Changing a nanobody against an antibiotic biosynthesis monooxygenase

The surface this nanobody covers belongs to an antibiotic biosynthesis monooxygenase from Acetobacteraceae. It combines helix and strand side chains, many of them hydrophobic, with a neighbouring loop. All structures here are predicted, and every effect on binding is a judgement computed from the modelled interface, with nothing measured.

Target sequence: MSERTAFVVIAEFVARPERMGDFLVECRADAASSVGLEPGCRSFDAVVPDDAPDHVVLYEVYDSAAAFAAHKATAHYARFAQAVAEMTVGTPVVRSCTRVG

Starting nanobody: QVQLQESGGGTVQPGGSLKLSCSAAPEPFDDDYDVGWFRQAPGQEREFVAGIALMMDIIYYADSVKGRFTISRDNAMNAVYLQMNSVKAEDTAVYYCAAGRNLRNIHLADNYNYWGQGTQVTVSS

Residues are numbered sequentially along each chain, without an antibody numbering scheme. At the start, the binder's CDR2 loop meets the target's A11, F13, K72, Y77, A81, V84, A85 and V94, while CDR3 lies along target G90 and T91. Each trial changes the binder and is compared with the best design so far.

Trial 1. Would N105D make the binder better?

Result: Probably, yes; predicted binding improves, and the change is carried forward. This CDR3 residue rests against target G90 as either asparagine or aspartate. The swap adds a negative charge with little change in shape, and the contacts do not explain the gain.

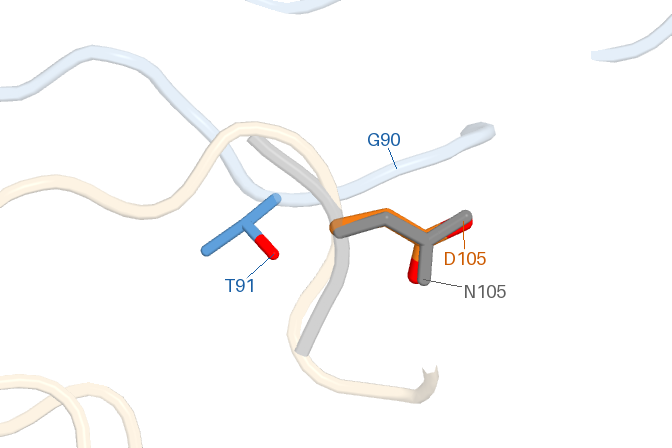
N105D beside target G90 and T91, with the old side chain gray, the new one orange and target residues blue. Throughout, dashed lines are the polar contacts of just the one model drawn; the text counts only contacts that most of the models share.

Trial 2. Is M55E deleterious to binding?

Result: No, it is predicted to be neutral, and M55 stays. Glutamate keeps this CDR2 residue's backbone hydrogen bond to target K72 and its packing on V94. Binder D57 loses its salt bridge to K72, but binder R73 also stops placing a like charge near that lysine, so the effects may offset.

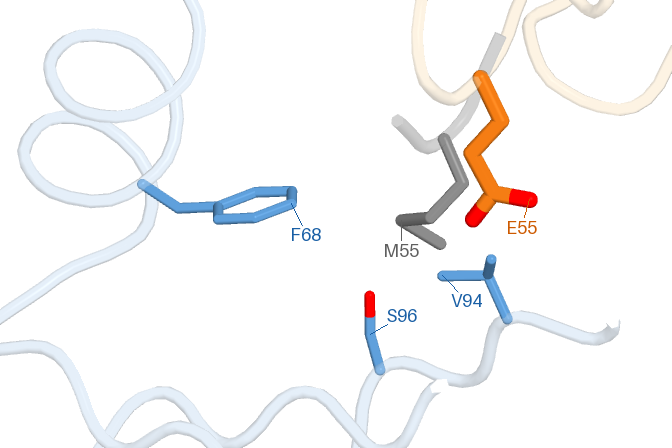
M55E with target F68, V94 and S96.

Trial 3. Would you keep the N102R+H107R variant or drop it?

Result: Keep it; modelled binding improves, making this the best design so far. In CDR3, N102 only grazes target V94 and H107 has no stable contact. R102 now hydrogen-bonds to the backbone of V94, and R107 to that of target A85, despite lying near the target's positive R16. Arginine's reach plausibly helps, though neither change is tested alone.

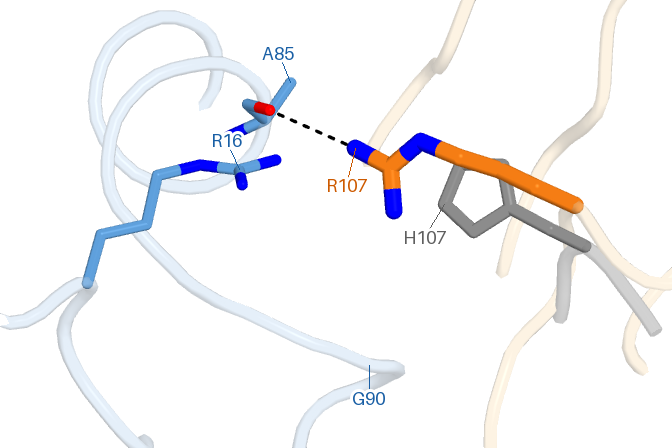
H107R with target R16, A85 and G90.

Trial 4. What happens to binding with D34L?

Result: It is predicted to weaken, so D34 stays. Leucine at this CDR1 position packs against target T91, which aspartate only brushes, but binder R102 and R107 lose their hydrogen bonds to the target backbone. The aspartate may help hold CDR3 in a useful shape.

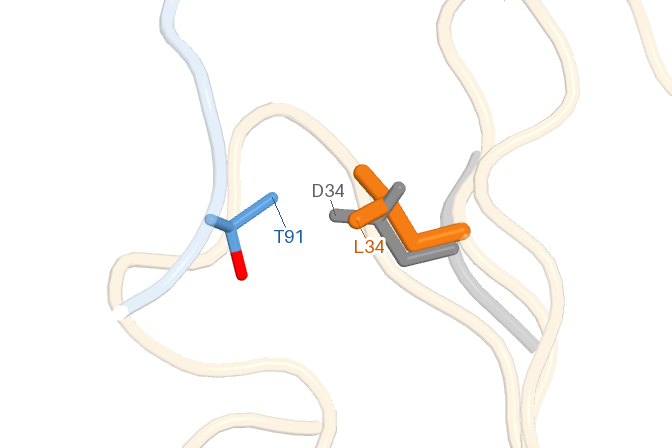
D34L beside target T91.

Trial 5. Does L54F+M56L+R104P compromise binding?

Result: No, it is expected to strengthen it, and all three changes are carried forward. In CDR2, position 54 still only skims target K72. L56 keeps methionine's packing on target F13 and V94 and its backbone hydrogen bond to Y77, while trading packing on A11 and Y77 for P92.

In CDR3, P104 retains the backbone-to-backbone hydrogen bond with target T91. Binder L103 gains a backbone hydrogen bond to T91, and binder I58 regains its starting contact with target A81. Proline may stiffen the loop helpfully, but the credit cannot be divided.

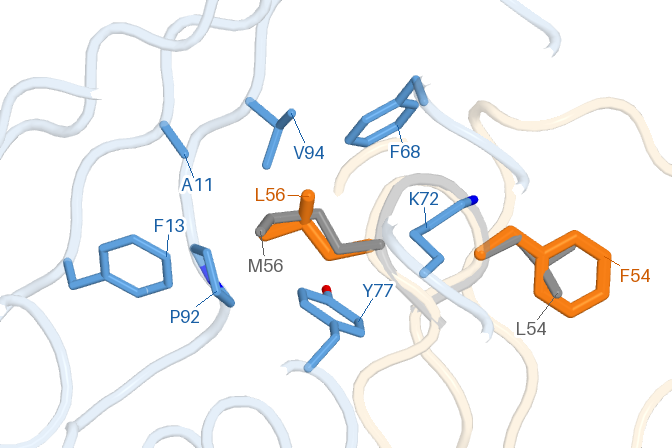
M56L and L54F with target residues including F13, K72, Y77, P92 and V94.

Trial 6. Is F54W+L56Y beneficial, detrimental or neutral?

Result: Strongly detrimental in the prediction, so it is dropped. The light touch at position 54 moves from target K72 to V94. Y56 loses target P92 but adds packing on A11, E60, F68 and Y77, and hydrogen-bonds to E60. Binder M55 also picks up target V9, F68 and S96, while binder L103 loses its bond to T91. The larger rings may force the binder to sit differently, so extra contacts need not mean a better fit.

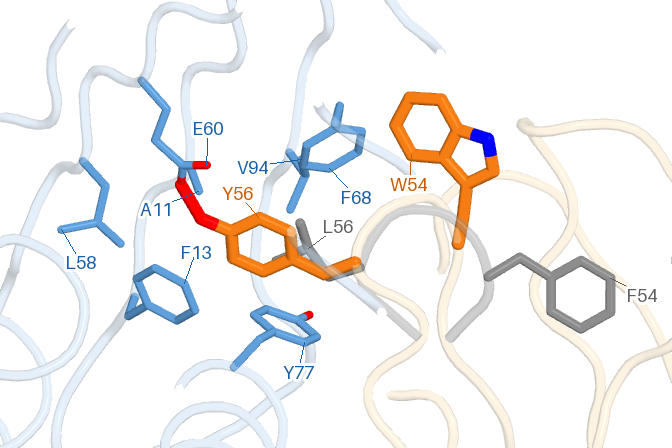
L56Y and F54W with target residues including A11, F13, E60, F68, Y77 and V94.

Trial 7. Would L103V+N113K make the binder better?

Result: Probably not; predicted binding looks unchanged, and neither change is kept. Both lie in CDR3. Position 103 bonds to target T91 through its backbone, which valine does equally well, and binder P104 adds a backbone hydrogen bond to T91. Position 113 has no lasting target contact before or after.

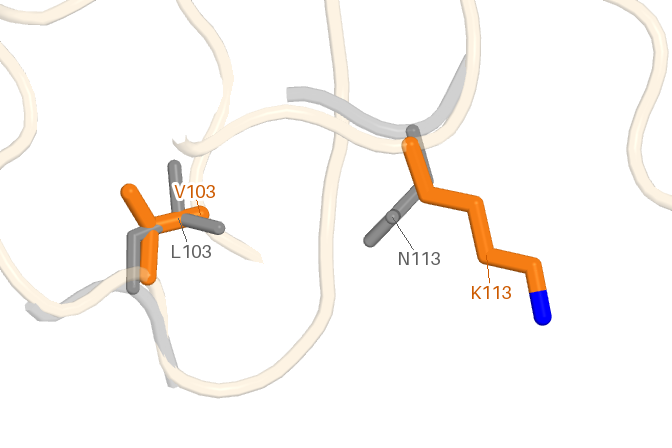
L103V and N113K, with no target residue near enough to draw.

Trial 8. Is L103V+N111S+N113K deleterious to binding?

Result: No, it is computed to be neutral and is not adopted. V103 again holds the bond to target T91. CDR3 positions 111 and 113 make no consistent target contact with either side chain, which probably explains their tolerance.

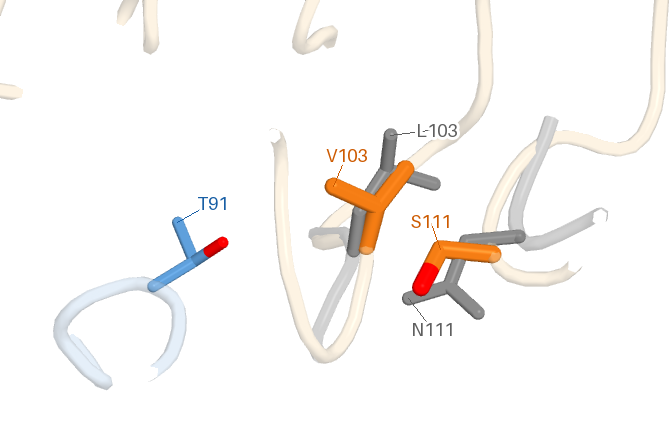
L103V and N111S with target T91.

Trial 9. Would you keep the A53K+L56Q variant or drop it?

Result: Drop it; predicted binding suffers greatly. Beforehand, binder A53 in CDR2 lightly touches target T91, and L56 packs against target F13, P92 and V94. The variant cannot be placed reliably, so its contacts are unknown. A long, charged lysine may not fit, and polar glutamine may suit the hydrophobic patch poorly; either or both could be responsible.

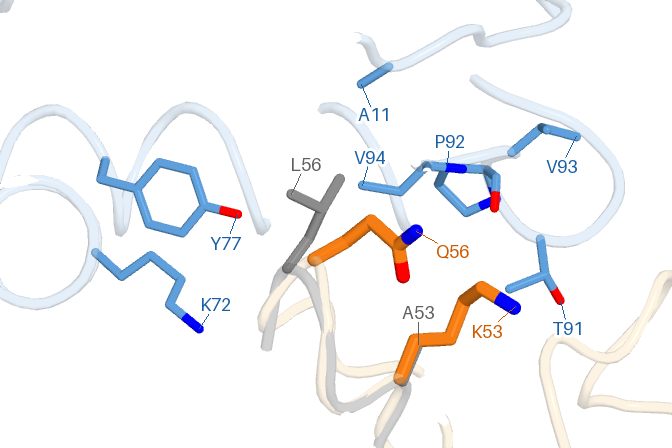
L56Q and A53K laid onto the earlier design's pose, with target residues including Y77, T91, P92 and V94.

Trial 10. What happens to binding with L103V alone?

Result: Very little, according to the prediction, and L103 stays. The backbone bond to target T91 survives the shorter side chain, and the extra bond from binder P104 to T91 brings no evident gain.

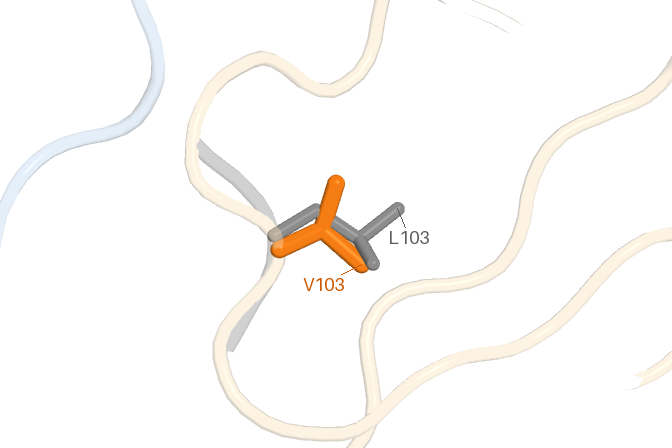
L103V, with no target residue close enough to show.

Trial 11. Does P28R+L103V compromise binding?

Result: No, modelled binding is intact but no better, so the pair is set aside. CDR1 position 28 has no persistent target contact as proline or arginine, and V103 preserves the bond to target T91.

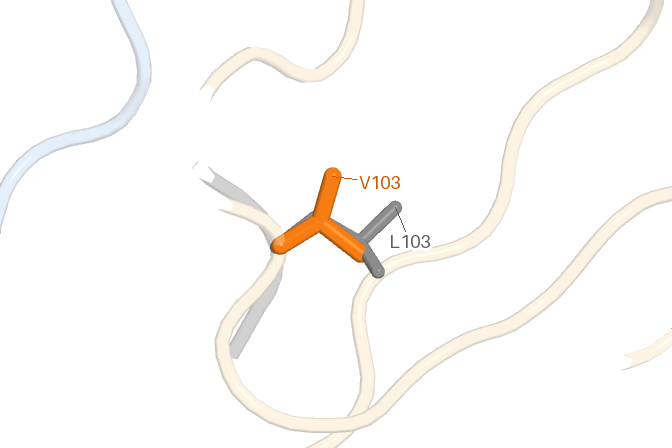
L103V, with no target residue within drawing range.

Trial 12. Is I59L+L103V+N113K beneficial, detrimental or neutral?

Result: Neutral, as predicted, and nothing is carried forward. CDR2 position 59 only grazes target A85 with either of these similar hydrophobic side chains. Binder V103 and P104 bond to target T91 as in trial 7, and K113 finds no regular partner.

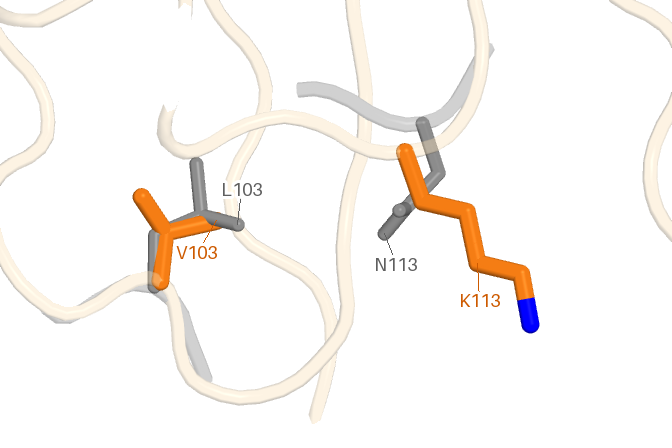
L103V and N113K, with no target residue close enough to appear.

Trial 13. Would N111S make the binder better?

Result: Probably not; computed binding looks the same, and N111 stays. Neither small polar side chain engages the target steadily from this part of CDR3.

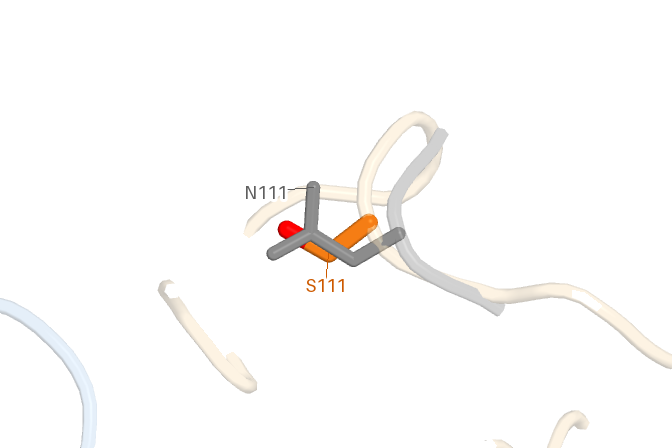
N111S, with no target residue near enough to draw.

Trial 14. Is L56I+R102H+L103I deleterious to binding?

Result: Yes, it is predicted to be severely deleterious and is dropped. I56 keeps the backbone bond to target Y77 and packing on P92 and V94, but loses F13, perhaps because isoleucine branches closer to its backbone. The shorter H102 loses arginine's hydrogen bond to target V94, while I103 still bonds to T91. The losses at 56 and 102 are the likelier causes, though neither is isolated.

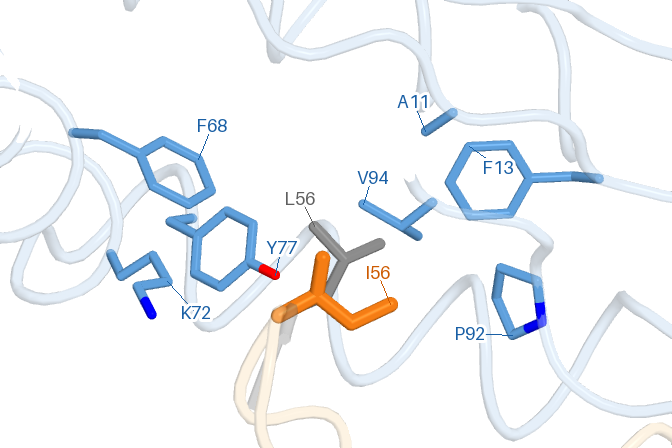
L56I with target residues including F13, Y77, P92 and V94.

Trial 15. Would you keep the I59L+D110E variant or drop it?

Result: Either would do, since predicted binding does not shift; the best design so far stays. Position 59 still just brushes target A85. Position 110 in CDR3 keeps its negative charge and remains without a stable target contact.

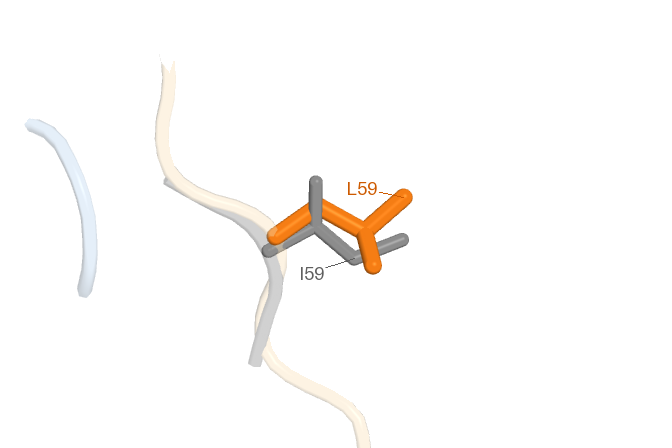
I59L, with no target residue close enough to show.

Trial 16. What happens to binding with Y33W+N113K?

Result: It is expected to stay roughly level, and the pair is not kept. Neither CDR1 position 33 nor position 113 holds a target contact before or after. Binder L103 loses its bond to target T91, which suggests that this bond alone is dispensable.

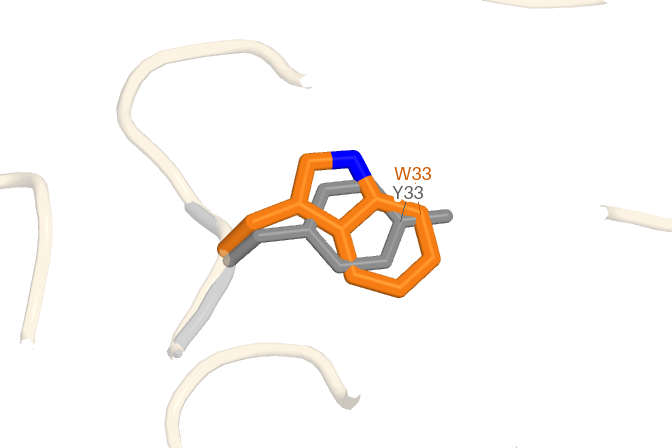
Y33W, with no target residue within drawing range.

Trial 17. Does L103V+D110E compromise binding?

Result: No, predicted binding holds without improving, so neither change stays. V103 keeps its bond to target T91, binder P104 adds another, and E110 has no steady partner. Binder R73 no longer lies near target K72, with no apparent benefit.

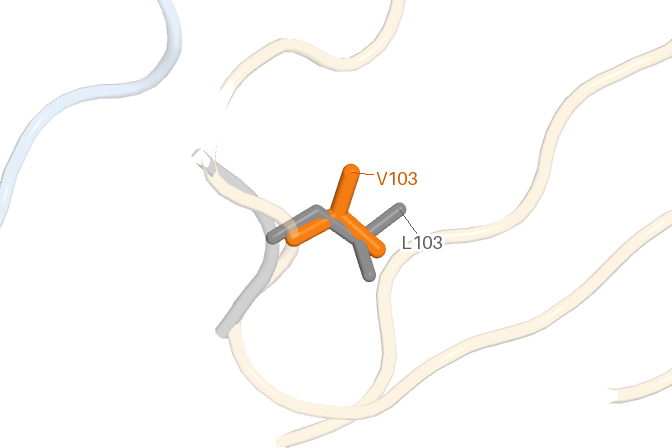
L103V, with no target residue near enough to draw.

Trial 18. Is N113K alone beneficial, detrimental or neutral?

Result: Neutral in the model, and N113 stays. Like asparagine, lysine makes no lasting target contact here. The like-charge approach of binder R73 to target K72 disappears again, suggesting that it costs little.

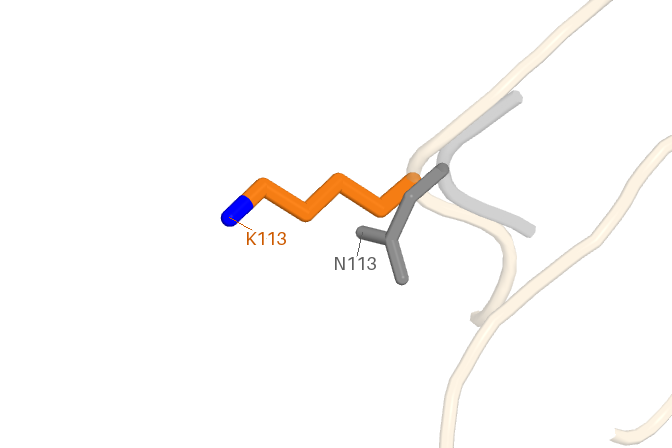
N113K, with no target residue close enough to appear.

Trial 19. Would D105N make the binder better?

Result: Probably not; predicted binding is about the same, and D105 stays. Asparagine still rests on target G90, though binder R107 loses its hydrogen bond to target A85. Undoing trial 1 has no clear cost, so aspartate's advantage may depend on the surrounding sequence, which has since changed.

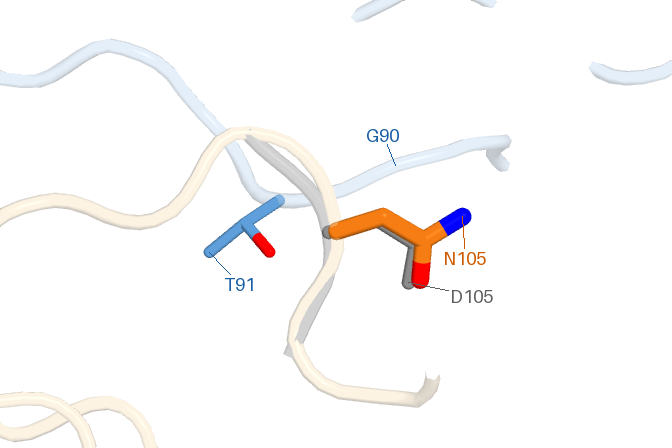
D105N beside target G90 and T91.

The best design overall comes from trial 5. It carries L54F+M56L+N102R+R104P+N105D+H107R and is predicted to bind far better than the start, with a confidently modelled interface.

Final nanobody: QVQLQESGGGTVQPGGSLKLSCSAAPEPFDDDYDVGWFRQAPGQEREFVAGIAFMLDIIYYADSVKGRFTISRDNAMNAVYLQMNSVKAEDTAVYYCAAGRRLPDIRLADNYNYWGQGTQVTVSS

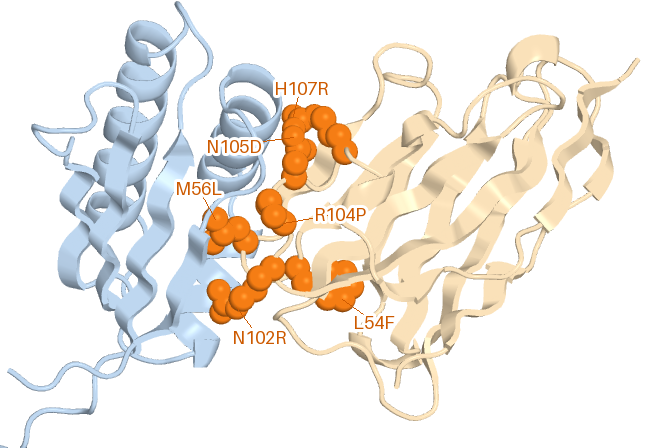
The whole final complex, with the target pale blue, the binder pale orange and side chains that differ from the start as orange spheres.

For this target, the predictions favor hydrophobic packing from CDR2 and backbone hydrogen bonding along CDR3. Binder position 56 suits leucine against target F13, P92 and V94, while binder I58 and Y60 cover the helix at target A81, V84 and A85. Binder D57 pairs with target K72, though that bridge is not shown to be essential. In CDR3, the favored arrangement has long arginines at 102 and 107 reaching the target backbone at V94 and A85, the backbone of 103, P104 and I106 bonding to T91, and aspartate or asparagine at 105 against G90.

The predictions argue against replacing binder D34 with leucine. They also disfavor the combinations that put tyrosine, glutamine or isoleucine at 56, although the accompanying changes at 53, 54, 102 or 103 may share the blame. The swaps tried at binder 28, 33, 59, 110, 111 and 113, which touch the target lightly or not at all, offer no predicted gain.